The target is a bacterial GrpB family protein with the sequence: MIGLNRHRVEVVEHHPGWADLADSACQDIQHAAGGLIASLQHVGSTAVPDLPAKPILDIAAGVCTPEAIPELLELMPAIGYLYCGDDGSEGGHLFVKESSPDVWTIHVHVVEHNGTQWRNYLLFRNLLRQDPDIRQQYAELKQELGKQFHNDRKSYTASKHDFIRGILETGTSPAQPNTGEV

The starting design is a 64-residue minibinder: MELGEADFTRVFRFPKDDRTVVLLLDREAGYAILLTFDRDGRLIDVRRVKVRPIDEDDLEELAY

Backbone model:
């Protein structure tokens, strides 16, 4: 019940088995590379019950130092994960598992444990788990964008940015407006 | 892969033993080279590792 061509956007109904698959994936990663990883978390839309999502699991792997990356490059292929690189600034290092060429099943996002991106991944997941109205708004956005950008993942991802940023700002802390006068 | 043609280069310093690892990624070739240097700057290891060939759009994947 997981897998999507890397160039496609398909938003499907939440599958209750995704949590068990993600837990199994975390156990495999912990076994293969646990000495390098401080924590593993199922994150992203597949970690939110009742949220339609691309059928690709997202796992956040928290490391304490960037020196873990070259070691993970050598260890992760034994359990089917290949390194994809990083974006040079944020978002972390991406590893992917494929079920067949170009059919991606699991993203592993290696980020600094307790760093900004780690906290944002957990905050986003937790807010969507707790707030059904925000969850529904995101579901409707993703379904509409998935139709519009069926073969254009870049535009799909870019079009979600403002919504995601808005959720993270609300959940991070209340903004202190310059005009917070009564 | 020739070093001058790498799409992506990263340097990792291991403070405990002053080792340095240079990662050279060729996205189209589907492999990367890991160059390991000791504390004296001598090249002590070269490994080729399999990677997933990607384009820049794949690097924009975030877990949201």

The binder's strands lie against a helical stretch of the target, P66 to E74, and the target strand from L82 to D86. A long binder tail then runs past target E98, W104 and the basic R6, K54 and R153. It ends with binder Y64 among target Y121, F124, I164 and L168. All structures and binding changes here come from computation, not measurement.

## Variant 1

The binder mutations F14I, P53E and I54F reduce predicted binding. Isoleucine 14 still meets target E67 but no longer reaches P70, which the larger ring covered. E53 keeps the backbone hydrogen bond to target R6, and F54 still rests on target C84 and W104. The whole binder also shifts, so the cause is hard to place. The starting design remains the current lead.

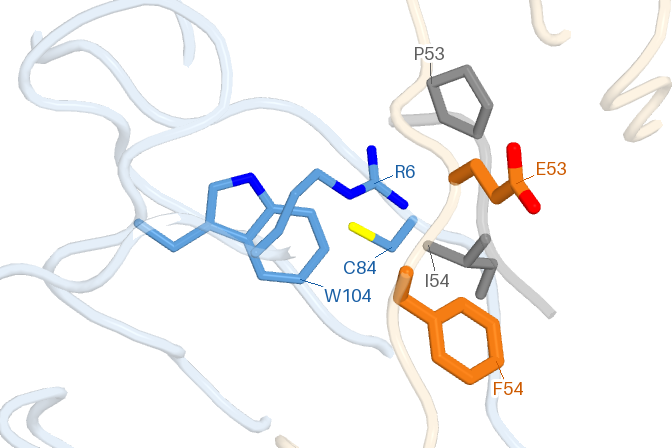
I54F and P53E near target R6, C84 and W104, with the old binder laid onto the new pose (old side chains gray, new ones orange, target residues blue). Dashes in these pictures mark polar contacts in a single prediction; the discussion ignores those that don't recur across predictions.

## Variant 2

R52L, E61K and Y64R bring a large predicted loss. Arginine 64 gives up the tyrosine's hydrophobic packing and hydrogen bonds, and neighboring binder A63 loses its hold too. K61 puts a positive charge beside target R153, where glutamate formed a salt bridge. L52 drops the salt bridges to target E98 and D102 but keeps the backbone hydrogen bond to target Y83.

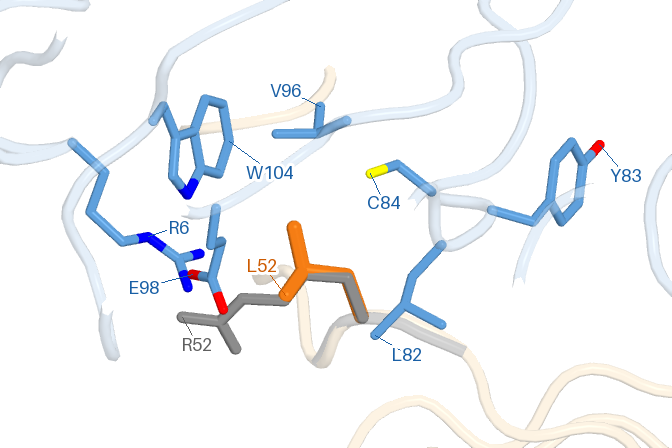
R52L among target R6, Y83, V96, E98 and W104.

## Variant 3

With I54L, D58Y and E61H, predicted binding is about unchanged, and the current lead stays. Removing both acids costs the salt bridges to target R6, K54 and R153. In exchange, Y58 leans on target R153, H61 and L54 meet target L94, and L54 adds a backbone hydrogen bond to target C84. These new contacts may offset the lost charge pairs.

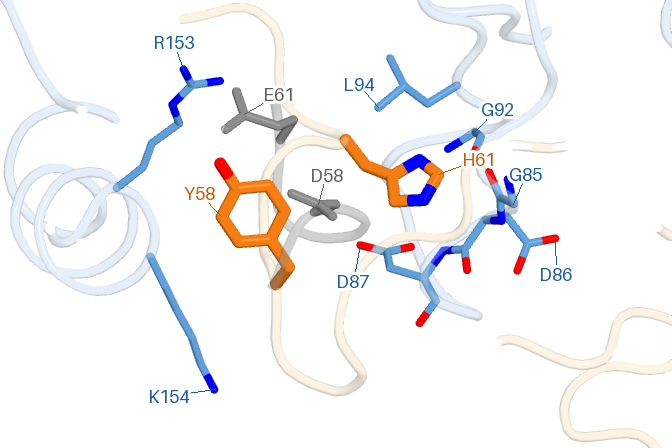
E61H and D58Y near target D86, L94, R153 and K154.

## Variant 4

D58K, L62S and Y64D are predicted to impair binding severely. Aspartate 64 retains only a backbone hydrogen bond to target Y138, and a short, charged side chain is probably a poor substitute for a ring in hydrophobic surroundings. K58 forfeits the salt bridge to target R6. Binder position 62 makes little contact before or after.

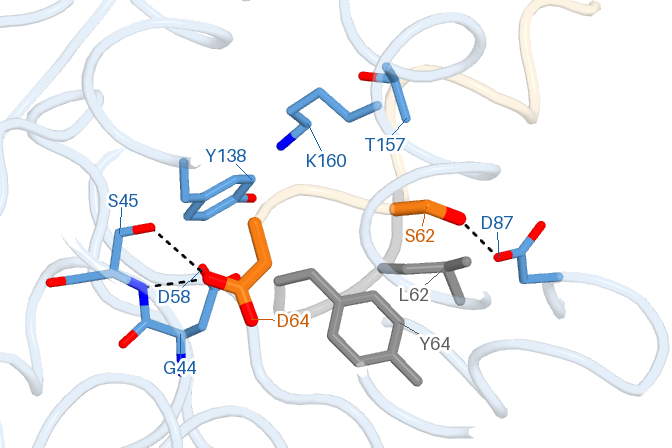
Y64D and L62S near target S45, Y138, T157 and K160.

## Variant 5

The variant with F8N, L23Y and I54W ranks far lower. Asparagine 8 has no stable contact, whereas phenylalanine lay against target G85 and D86. W54 stays on target C84 but trades target W104 for G85, and adjacent binder P53 loses its hydrogen bond to target R6, perhaps because the bulky ring displaces the loop. Y23 keeps the leucine's partners.

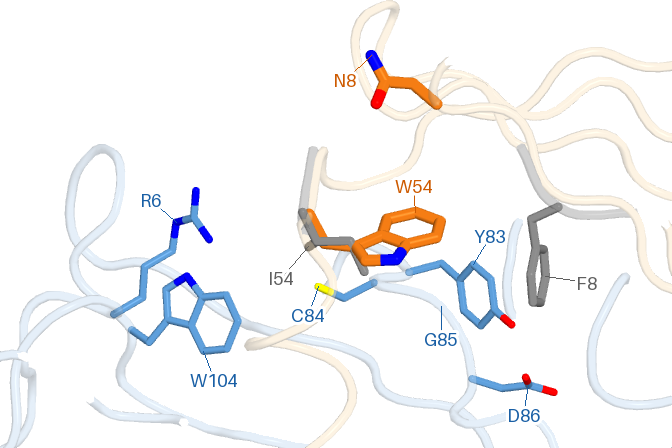
I54W and F8N near target C84, G85, D86 and W104.

## Variant 6

F8M, R52K and I54M improve predicted binding. M8 lies on target Y83 and G85 instead of G85 and D86. M54 leaves target W104 for G85 and gains a backbone hydrogen bond to target C84, while K52 preserves the arginine's salt bridges. Flexible methionines may fit this target strand more easily, though no mutation can be credited alone. All three carry forward into the current lead.

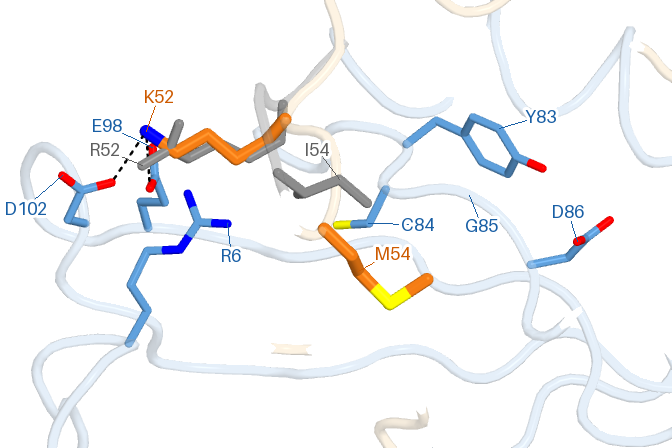
R52K and I54M near target Y83, C84, G85, E98 and D102.

## Variant 7

R47K, V51T and E60L yield a predicted gain. K47 maintains the salt bridge to target E74, and T51 stays against target Y83. The clearest difference is at position 60: glutamate only grazed target T157, whereas leucine settles on target C84, D86 and D87. Binder R27 also gains a hydrogen bond to the target C84 backbone. The added packing plausibly helps, although it is not tested separately. This variant becomes the current lead.

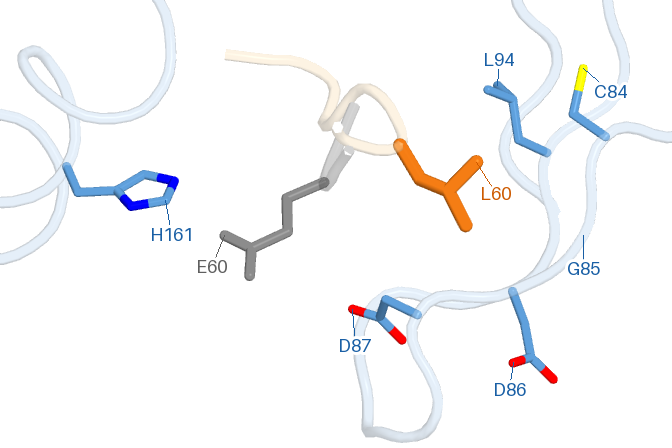
E60L beside target C84, D86, D87 and L94.

## Variant 8

Predicted binding is reduced by L59P, L62H and Y64N. Asparagine 64 only skims the target, losing the ring's packing and its hydrogen bond to target Q117. P59 sits more loosely than leucine on target K154 and T157, and position 62 remains peripheral. As in variants 2 and 4, the missing tyrosine is a likely cause.

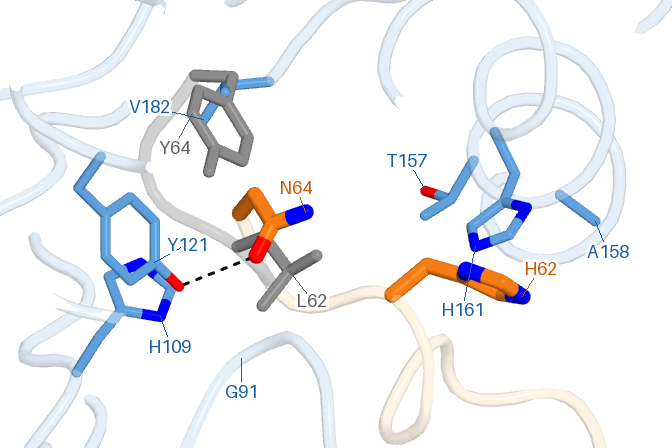
Y64N and L62H near target H109, Y121 and T157, with the old binder laid onto the new pose.

## Variant 9

Together, R10E, L62P and A63M are predicted to be very harmful. Reversing the charge at position 10 removes the salt bridge to target D86. Alanine 63 fitted against target D58, H109 and Y121, with a backbone hydrogen bond to the last, while methionine meets only target H107. The longer side chain may not fit there, and proline 62 may constrain the tail.

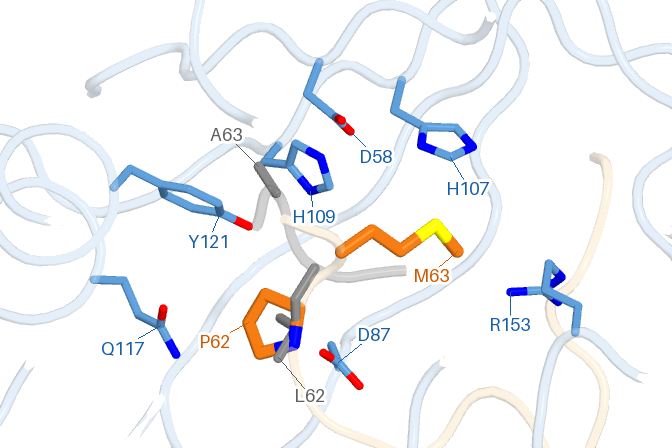
A63M and L62P near target D58, H107, H109 and Y121.

## Variant 10

M8W, P15K and D58Q sharply reduce predicted binding. Tryptophan 8 loses the methionine's contacts along the target strand, and neutral Q58 cannot form the salt bridges to target R6 and R153. Position 15 remains marginal. Since variant 3 tolerates losing the same aspartate, charge alone is an incomplete explanation, and bulk at position 8 may contribute.

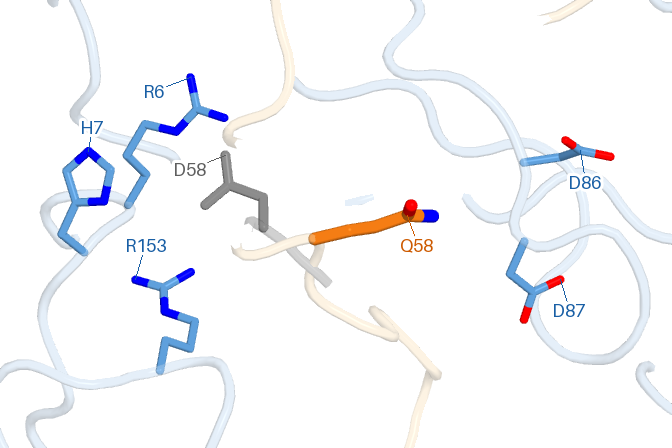
D58Q near target R6, D86, D87 and R153.

## Variant 11

Adding K50M, P53K and E61I makes the design rank far lower. No reliable placement on the target emerges, so new contacts cannot explain the result. In the current lead, K50 touches target L82, the P53 backbone bonds to target R6, and E61 pairs with target K54 and R153, which an uncharged isoleucine could not do.

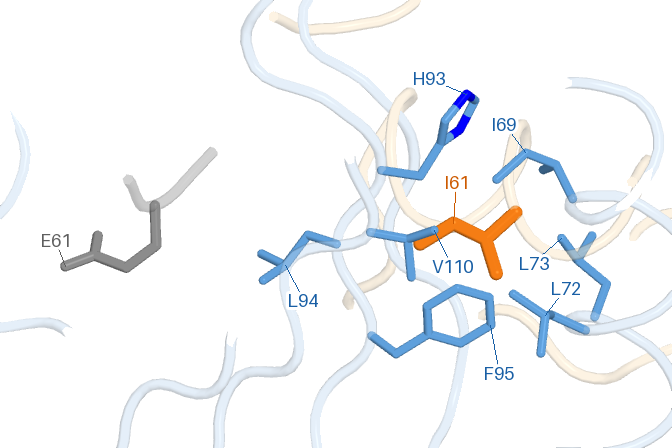
E61I with target L73, H93, L94 and F95, the variant laid onto the earlier design's pose.

## Variant 12

F12A, P15A and K52M are predicted to be roughly harmless, but are not kept. Alanine 12 leaves the target helix, while binder F14 spreads onto target P66 and I69, possibly compensating. Position 15 still has little contact. M52 loses the salt bridges to target E98 and D102 but retains its packing and the backbone bond to target Y83, suggesting that its charge is dispensable.

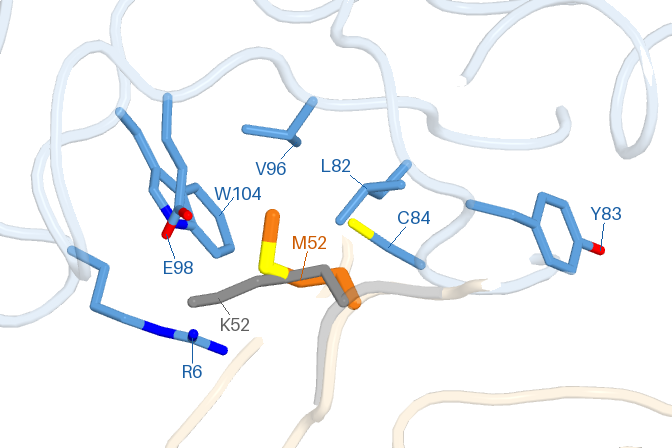
K52M among target L82, Y83, V96, E98 and W104.

## Variant 13

A large predicted loss follows M8Y, F14H and Y64K. Lysine 64 abandons the tyrosine's hydrophobic site and ends up near the like charge of target K160. H14 loses target P70, and the binder shifts. Y8 gains hydrogen bonds to target Y83 and the D86 backbone, which apparently cannot make up the difference.

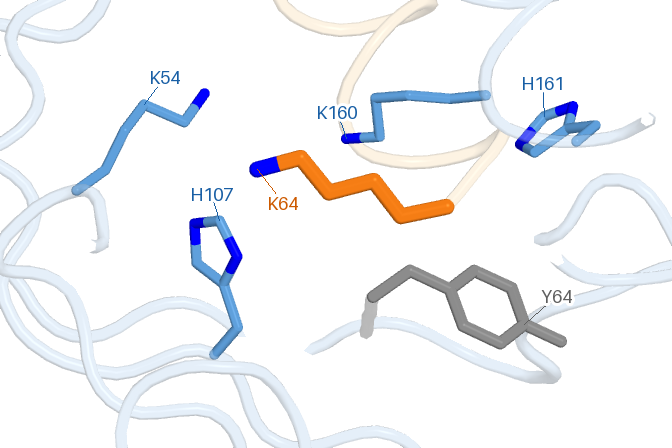
Y64K near target K54, H107, K160 and H161, with the old binder laid onto the new pose.

## Variant 14

K52A, L59P and E61D leave predicted binding essentially unchanged, so the current lead stands. Alanine 52 sheds the lysine's packing and salt bridges, keeping only the backbone bond to target Y83, so this side chain seems to matter little. D61 preserves the salt bridges to target K54 and R153 and adds a hydrogen bond to target T157. P59 rests on target R153 and K154, and its tolerance here points to the other mutations in variant 8.

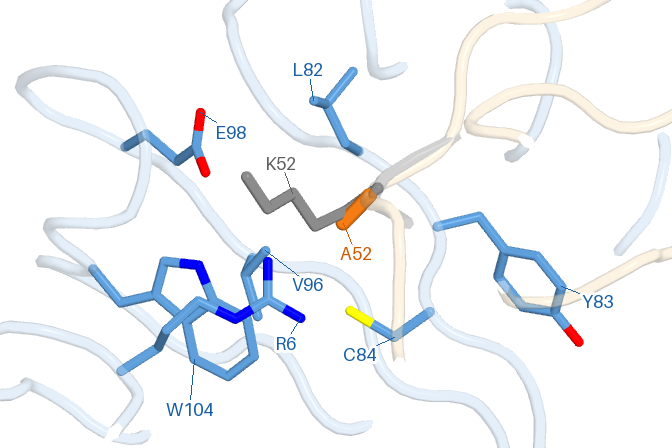
K52A among target L82, Y83, C84, V96 and E98.

## Variant 15

With M8F, F12L and L25F, the design ranks about the same and is not adopted. F8 has no lasting contact, and L12 comes away from the target helix. Binder F14 again extends onto target P66 and I69, while F25 adds target C84 and G85 to the leucine's contact with target Y83. Neighbors seem to cover the vacated surface.

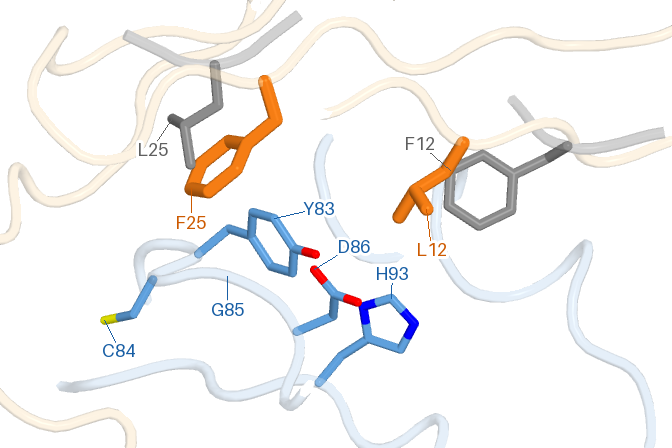
F12L and L25F near target Y83, C84, G85 and H93, with the old binder laid onto the new pose.

## What the predictions favor

The best design is variant 7, which ranks higher than the start and carries F8M, R47K, V51T, R52K, I54M and E60L: MELGEADMTRVFRFPKDDRTVVLLLDREAGYAILLTFDRDGRLIDVKRVKTKPMDEDDLLELAY

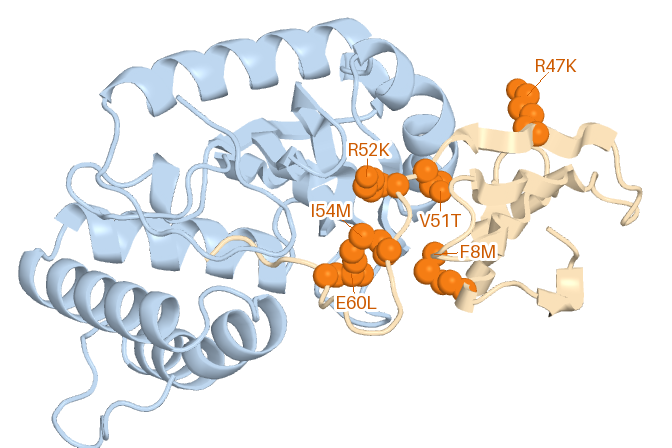
The final complex, with the target pale blue, the binder pale orange and side chains that differ from the start as orange spheres.

Because mutations come in groups, preferences at single positions are inferences. The predictions most consistently favor tyrosine at binder position 64, where it packs among target Y121, F124, I164 and L168 and hydrogen bonds to target Q117. Every variant with a charged or small polar replacement ranks lower. With less evidence, they favor a small alanine at 63, arginine at 10 opposite target D86, and phenylalanine at 14 over target P70.

Along the target strand around C84, the favored combination is nonpolar and nonaromatic: methionines at binder positions 8 and 54, and leucine at 60. Acids at 58 and 61 suit the basic target R6, K54 and R153, although other contacts can apparently replace them. Binder position 52 keeps its backbone bond to target Y83 with varied side chains, and position 12 can shrink when F14 is present.

The predictions argue against replacing binder Y64, placing lysine at 58 or 61, or introducing tryptophan at 8 or an aromatic ring at 54.